The target, a phage-related protein from Actinomycetota or one domain of it, had this sequence: MRGNEKPIRWVGSALDDLRDLPGDAQTDLGYQLDRVQQGLDPDDWKAMKEVGAGCREIRVRTPDGAFRTFYVARFGEVVYVLHCFQKKTQKTSKSDIDLGRRRYKAADAHAKEK

The starting design, a minibinder of 63 residues, had this one: MLSEREFRRIRRRFKRSYERAARLEREGKVSPREMRRLRRETIALLVLLLVPGPPAGARSKIR

Predicted starting complex, target first:
């Protein structure tokens, strides 16, 4: 991997989702997204097939709690950020999964138009 | 609007600021108050990278 930097596309209000999180979560997730832009894996991530094929969940923890970002980078030369949120229980909430799915479909549609 | 050179410079500063704060936290050399100050500095750099959004593509959002 030679450090080609992929641009980020914030699907729907995903950037607002990030900006609404506590500052430490923003910087931790931002740092991990920078790694993804360079073609690296996040330091801690999980496949999120229930959101869509190729979707991953970046995982960070701060004193304020556990935070997550759904992203997909397999559609092309773009990192699509789908949703950023605080994980409040051991299972990701249905509302977060459903939002991720909706934005995954939008990202997939956007990638196919190009 | 940031030039590509300026954007890369700010990104490097963000990464250094982030990594420095993480190191100092791990070493336990600074107070919680000072850690918050260092984190605020890192956040400020991140905001510069996020607003007005990524360059090129022109579309930082997708419906």
């Amino acid at each position: 991997m030679r450090g080609n930097e992929k641009p980020i596309r914030w699907v729907g209000s995903a950037l607002d989702d990030l900006r609404d999180l506590p500052g430490d979560a923003q910087t931790d997730l931002g740092y991990q997204l920078d790694r993804v832009q360079q073609g690296l894996d996040p330091d801690d991530w999980k496949a999120m097939k229930e959101v869509g094929a190729g979707c991953r969940e970046i995982r960070v923890r701060t004193p304020d709690g556990a935070f997550r970002t759904f992203y997909v980078a397999r559609f092309g030369e773009v990192v699509y950020v789908l949703h950023c949120f605080q994980k409040k229980t051991q299972k990701t909430s249905k509302s977060d999964i459903d939002l991720g799915r909706r934005r995954y479909k939008a990202a997939d549609a956007h990638a196919k138009e190009k | 609007m940031l030039s590509e050179r300026e954007f890369r410079r700010i990104r490097r500063r963000f990464k250094r600021s982030y990594e420095r704060a993480a190191r100092l936290e791990r070493e336990g050399k600074v107070s919680p108050r000072e850690m918050r100050r260092l984190r605020r500095e890192t956040i400020a750099l991140l905001v510069l990278l996020l607003v007005p959004g990524p360059p090129a593509g022109a579309r930082s959002k997708i419906r």

The site centred on a helical stretch of the target, where G23, T27, G30 and Y31 offered a packing surface beside the acidic D28 and D34. The binder laid two helices against it, with R11, F14, Y18 and E19 reaching from the first and T42, I43 and L46 from the second. Beyond them, the binder's tail passed target L15 and ran along the strand bearing target R9 and W10.

Every structure here was modelled, and every effect on binding came from calculation rather than experiment. Each step made one swap in the incumbent, the best binder so far, and only improvements were carried forward.

The first swap, T42->L, replaced a threonine on the second helix that rested against target T27. It was predicted to leave binding about the same and was not kept. Leucine also packed against T27, while binder F14 lost its contact with target G30. The threonine hydroxyl was apparently dispensable.

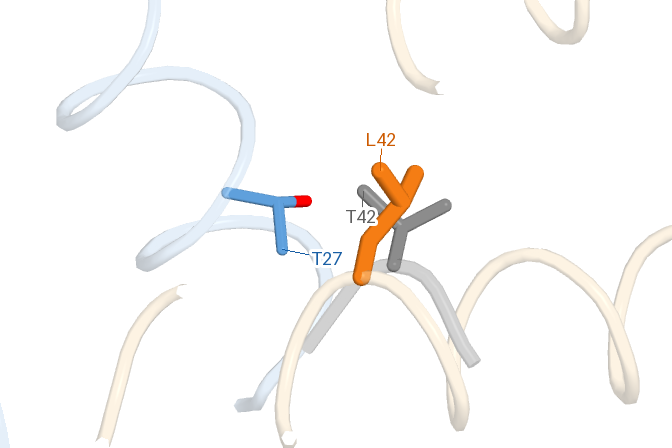
T42->L is shown beside target T27, with the old side chain in gray, the new one in orange and the target in blue. Only one of the repeated predictions is pictured each time, with dashes for its possible hydrogen bonds; the text follows the consensus of the predictions, so the two can differ.

R11->D reversed a charge on the first helix, where arginine had formed salt bridges with target E5 and D34. The swap was predicted to destabilize the complex greatly. The variant could not be placed reliably, probably because an acid now faced two acids, turning attraction into repulsion.

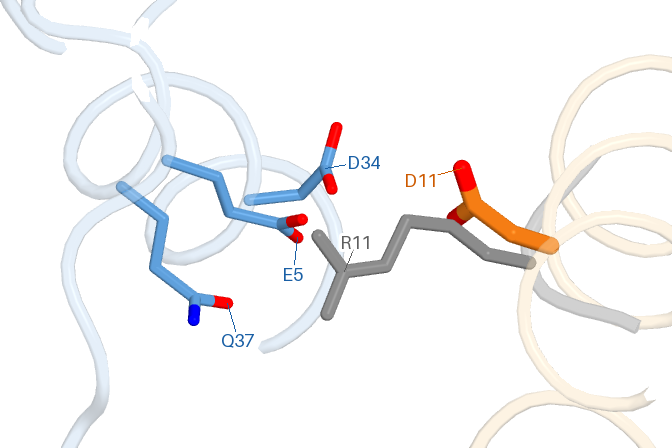
R11->D is laid onto the incumbent's pose, near target E5, D34 and Q37.

E41->G removed a side chain on the second helix that had no consistent contact with the target. The variant was predicted to bind far worse, and its position was uncertain. Contacts did not explain this, although glycine favors flexible backbones and may have loosened the helix.

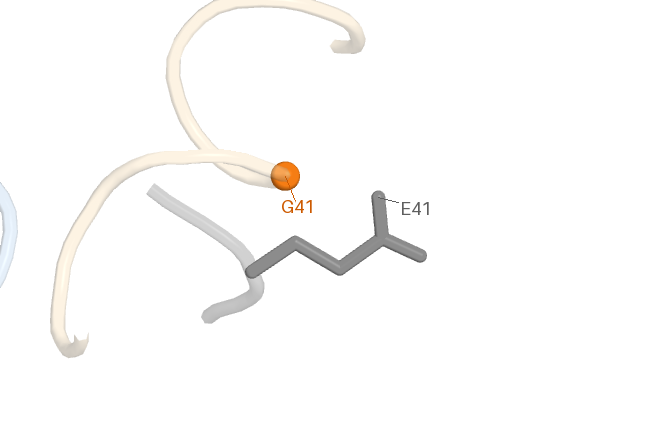
E41->G is shown with no target residue close enough to draw.

On the same helix, R39->I exchanged an arginine that only grazed target D24. This was predicted to be very harmful, and no dependable arrangement emerged. So slight a contact hardly accounted for the loss, but the positive charge may have complemented the acidic surface around target D24 and D28.

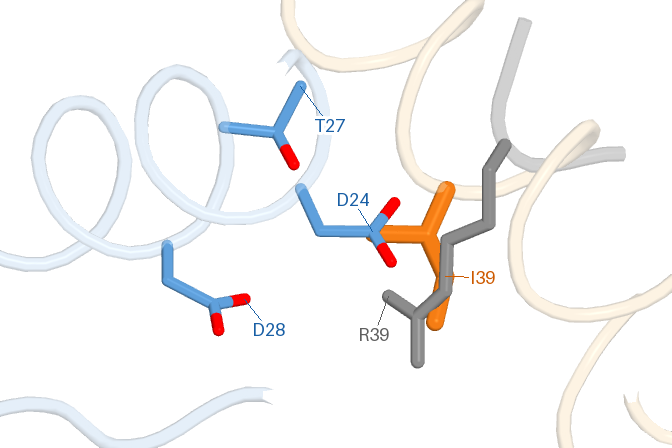
R39->I is laid onto the incumbent's pose, near target D24, T27 and D28.

L46->K put lysine where a leucine of the second helix had packed against target Q26 and T27. Much weaker binding was predicted, with no trustworthy placement. A likely reason was the cost of stripping water from a charged group at a packing position.

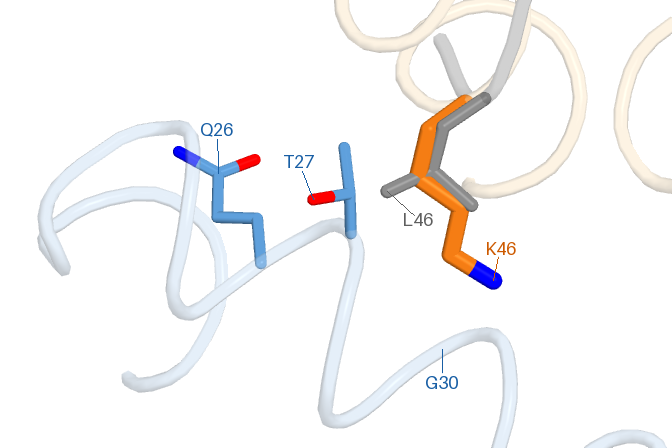
L46->K is shown with target Q26, T27 and G30.

One turn away, I43->F changed an isoleucine that lay against target G23 and T27. The swap was predicted to stabilize the complex, and this variant became the incumbent. Phenylalanine kept both contacts and added target Q26. Its longer reach probably covered more of the shallow surface around G23, which has no side chain.

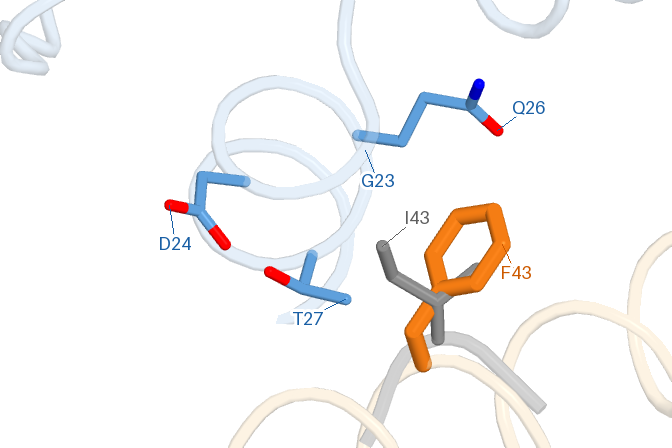
I43->F is shown with target G23, D24, Q26 and T27.

Y18->K replaced a tyrosine on the first helix that hydrogen-bonded to target D28 and packed against both D28 and Y31. The variant was predicted to bind far worse. Lysine formed a salt bridge with target D28 and touched T27 and Y31, but the binder shifted. Its L46 gained the contact with target G30 that its F14 lost, and hydrogen bonds from binder K15 to target Q38 and from binder E19 to target Y31 disappeared. A charge pair seemingly could not replace the ring's role in seating the helix.

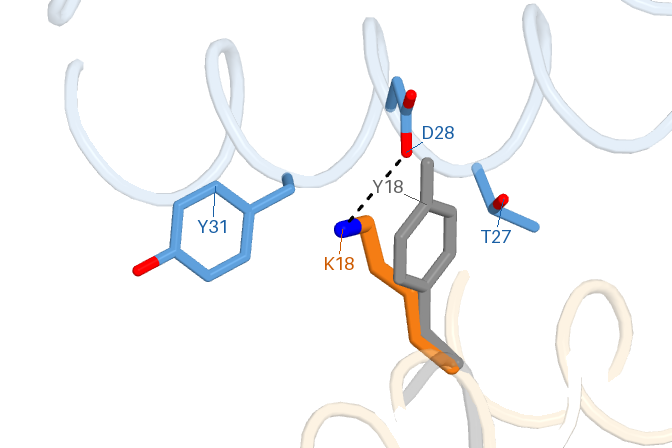
Y18->K is shown with target T27, D28 and Y31, the old binder laid onto the new pose.

T42->Y returned to the threonine on the second helix, which in this incumbent only brushed target T27. A large destabilization was predicted, and the binder had no well-defined position. Since leucine had been tolerated in the starting design, the bulkier, more rigid tyrosine may have crowded the interface.

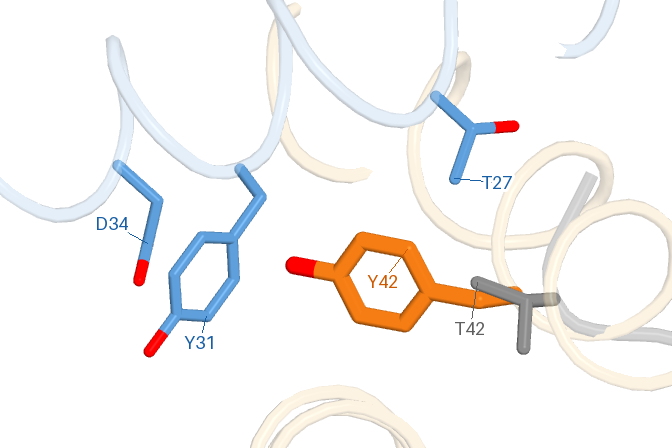
T42->Y is shown with target T27, Y31 and D34.

In the tail, A58->Y enlarged an alanine that lightly touched target P7 and I8. The swap was predicted to be harmless but no help, so alanine stayed. Tyrosine packed against target I8, perhaps gaining too little to offset the cost of ordering a flexible loop.

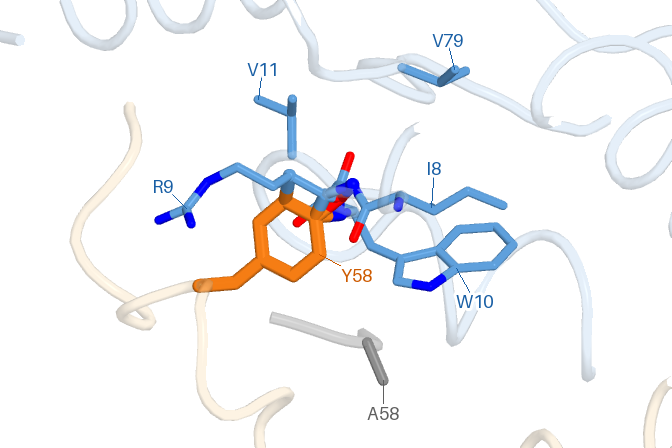
A58->Y is shown with target I8, R9, W10, V11 and V79, the old binder laid onto the new pose.

Y18->N put a short amide in place of the ring that met target D28 and Y31. It was predicted to be severely harmful. Asparagine hydrogen-bonded to target T27 instead, and the binder moved, bringing its R11 against target Q38 and its R39 against target G23 and D24. Binder F14 left target G30, and binder K15 and E19 lost their hydrogen bonds to the target. Asparagine was probably too small to span the tyrosine's site.

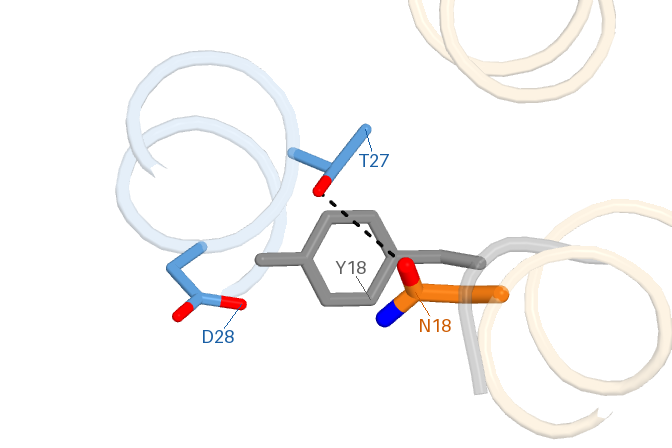
Y18->N is shown with target T27 and D28, the old binder laid onto the new pose.

L50->K altered a loop residue that nestled among target L15, L18 and R19 and made a backbone hydrogen bond with R19. The complex was predicted to be far less stable, and no reliable pose was found. This largely hydrophobic patch presumably offered a charged amine little compensation for leaving water.

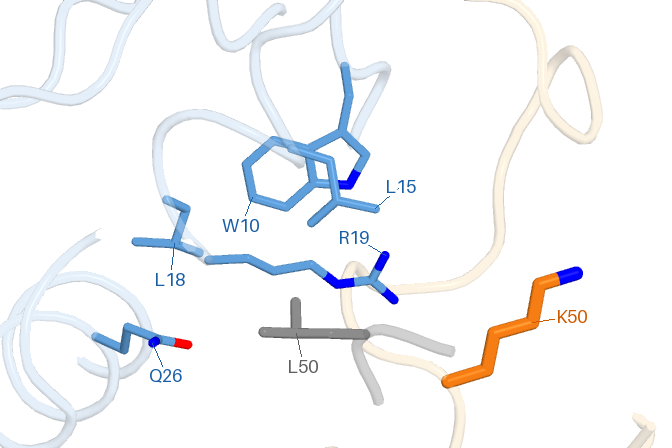
L50->K is laid onto the incumbent's pose, among target W10, L15, L18, R19 and Q26.

K61->S shortened a tail residue that skimmed target W10 and L15. Predicted binding hardly changed, and the incumbent stood. Serine still grazed W10, while binder S60 lost its backbone hydrogen bond with that residue and binder R11 gained packing against target E5. The lysine side chain seemed to contribute little.

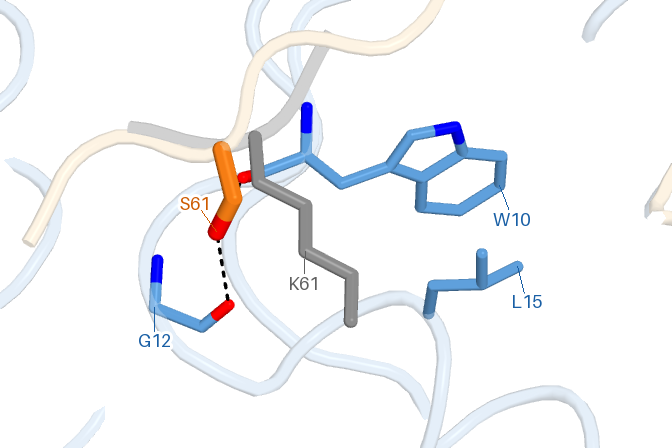
K61->S is shown with target W10, G12 and L15.

L46->E substituted an acid for the leucine lying against target Q26 and T27. This variant was predicted to bind much worse and could not be positioned with confidence. With both charges now disfavored there, the likely requirement was a nonpolar side chain.

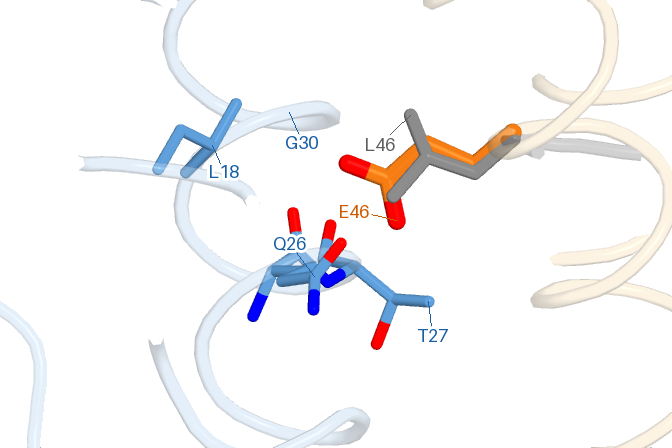
L46->E is shown with target L18, Q26, T27 and G30.

Y18->I offered a branched hydrocarbon where tyrosine had engaged target D28 and Y31. It was predicted to destabilize the complex sharply, leaving no credible arrangement. Hydrophobicity alone appeared insufficient, as isoleucine had neither a flat ring to lay against Y31 nor a hydrogen-bond donor for D28.

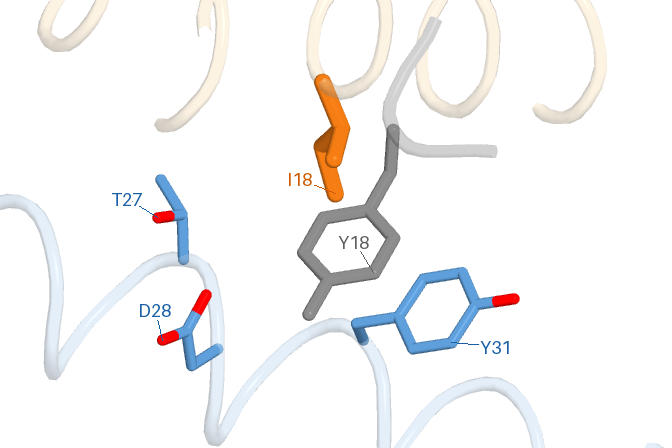
Y18->I is shown with target T27, D28 and Y31.

S60->E changed a tail serine that hydrogen-bonded to target R9 and, backbone to backbone, to target W10. The predicted effect was neutral, and serine was retained. Glutamate preserved the backbone bond, packed against R9 and formed a salt bridge with it. Competition from water may have cancelled the benefit of that pair.

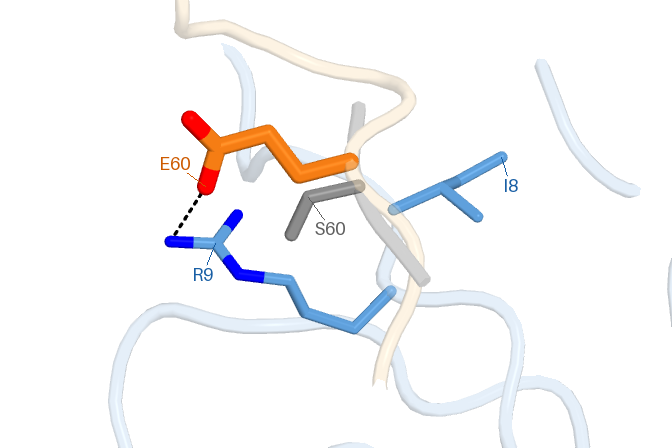
S60->E is shown with target I8 and R9.

F7->Y added a hydroxyl to a ring on the first helix that made no lasting contact with the target. It was predicted to be helpful and joined F43 in the incumbent. Tyrosine made no steady contact either, and binder S60 lost its backbone bond with target W10, so the contacts left the gain unexplained.

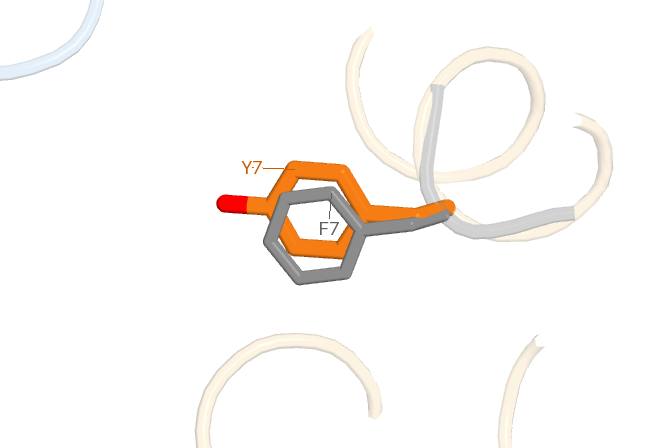
F7->Y is shown with no target residue near enough to draw.

Y18->M placed a flexible side chain where tyrosine packed against target T27, D28 and Y31 and hydrogen-bonded to D28. Binding was predicted to be far worse, with the binder's placement unresolved. Taken with lysine, asparagine and isoleucine, this suggested a need for tyrosine's ring, its hydroxyl or both, though no variant separated the two.

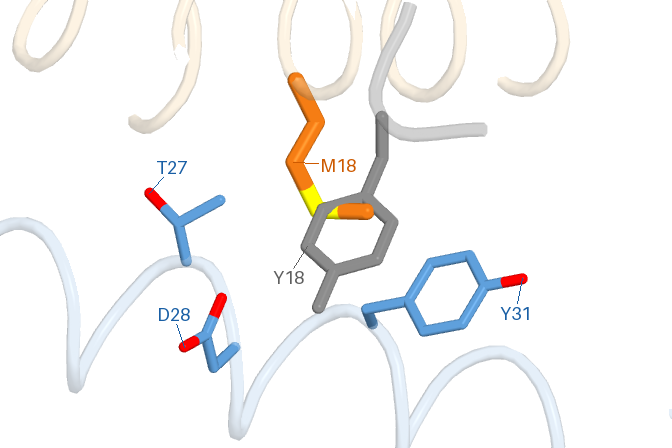
Y18->M is shown with target T27, D28 and Y31.

F43->M exchanged the phenylalanine on the second helix, which now rested on target G23 and Q26. The variant was predicted to bind about equally well, and phenylalanine remained. Methionine touched both residues as well as target T27, suggesting that reaching Q26 mattered more than being aromatic.

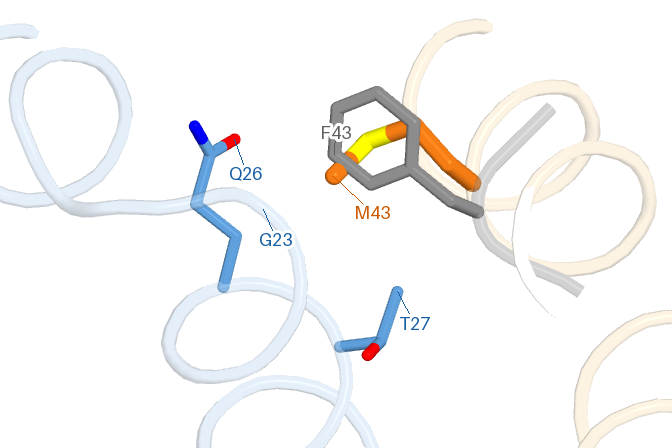
F43->M is shown with target G23, Q26 and T27.

K15->A trimmed a lysine on the first helix that hydrogen-bonded to target Q38. This variant was predicted to bind better and became the incumbent. Alanine gave up that bond and only brushed target Y31 and D34, so new contacts hardly explained the gain. It may have steadied the helix or spared the cost of immobilizing a long side chain.

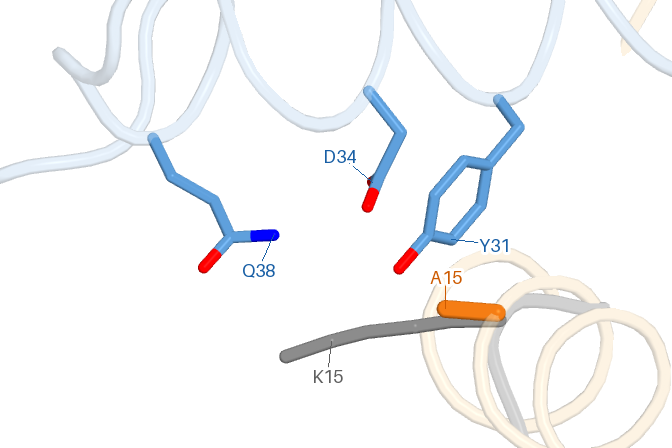
K15->A is shown with target Y31, D34 and Q38.

The best design overall combined I43->F, F7->Y and K15->A. It had a confidently modelled interface and was predicted to bind far better than the start.

Its sequence was: MLSEREYRRIRRRFARSYERAARLEREGKVSPREMRRLRRETFALLVLLLVPGPPAGARSKIR

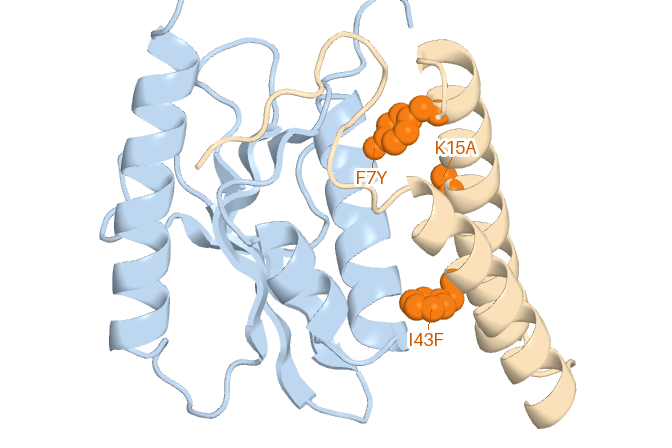
The final complex is shown with the target in pale blue, the binder in pale orange and the side chains changed from the start as orange spheres.

On the binder's first helix, the predictions favored a positive R11 between target E5 and D34, tyrosine at 18 against target D28 and Y31, a small alanine at 15 and, for unclear reasons, tyrosine at 7. Further along, they favored a long hydrophobic side chain at 43, either phenylalanine or methionine, over target G23 and Q26, with leucine at 46 against target Q26 and at 50 against target W10, L15 and L18. Binder F14 and E19 on target Y31, and binder I62 among target R9, V11, Y80, A106 and H110, also carried the modelled interface but were never varied.

Extra contacts from binder positions 58 and 60 brought no predicted gain. The predictions weighed heavily against an acid at 11, a charge at 46, lysine at 50, tyrosine at 42 and every replacement tried at 18. They also disfavored isoleucine at 39 and glycine at 41, even though the original residues there had little or no contact with the target.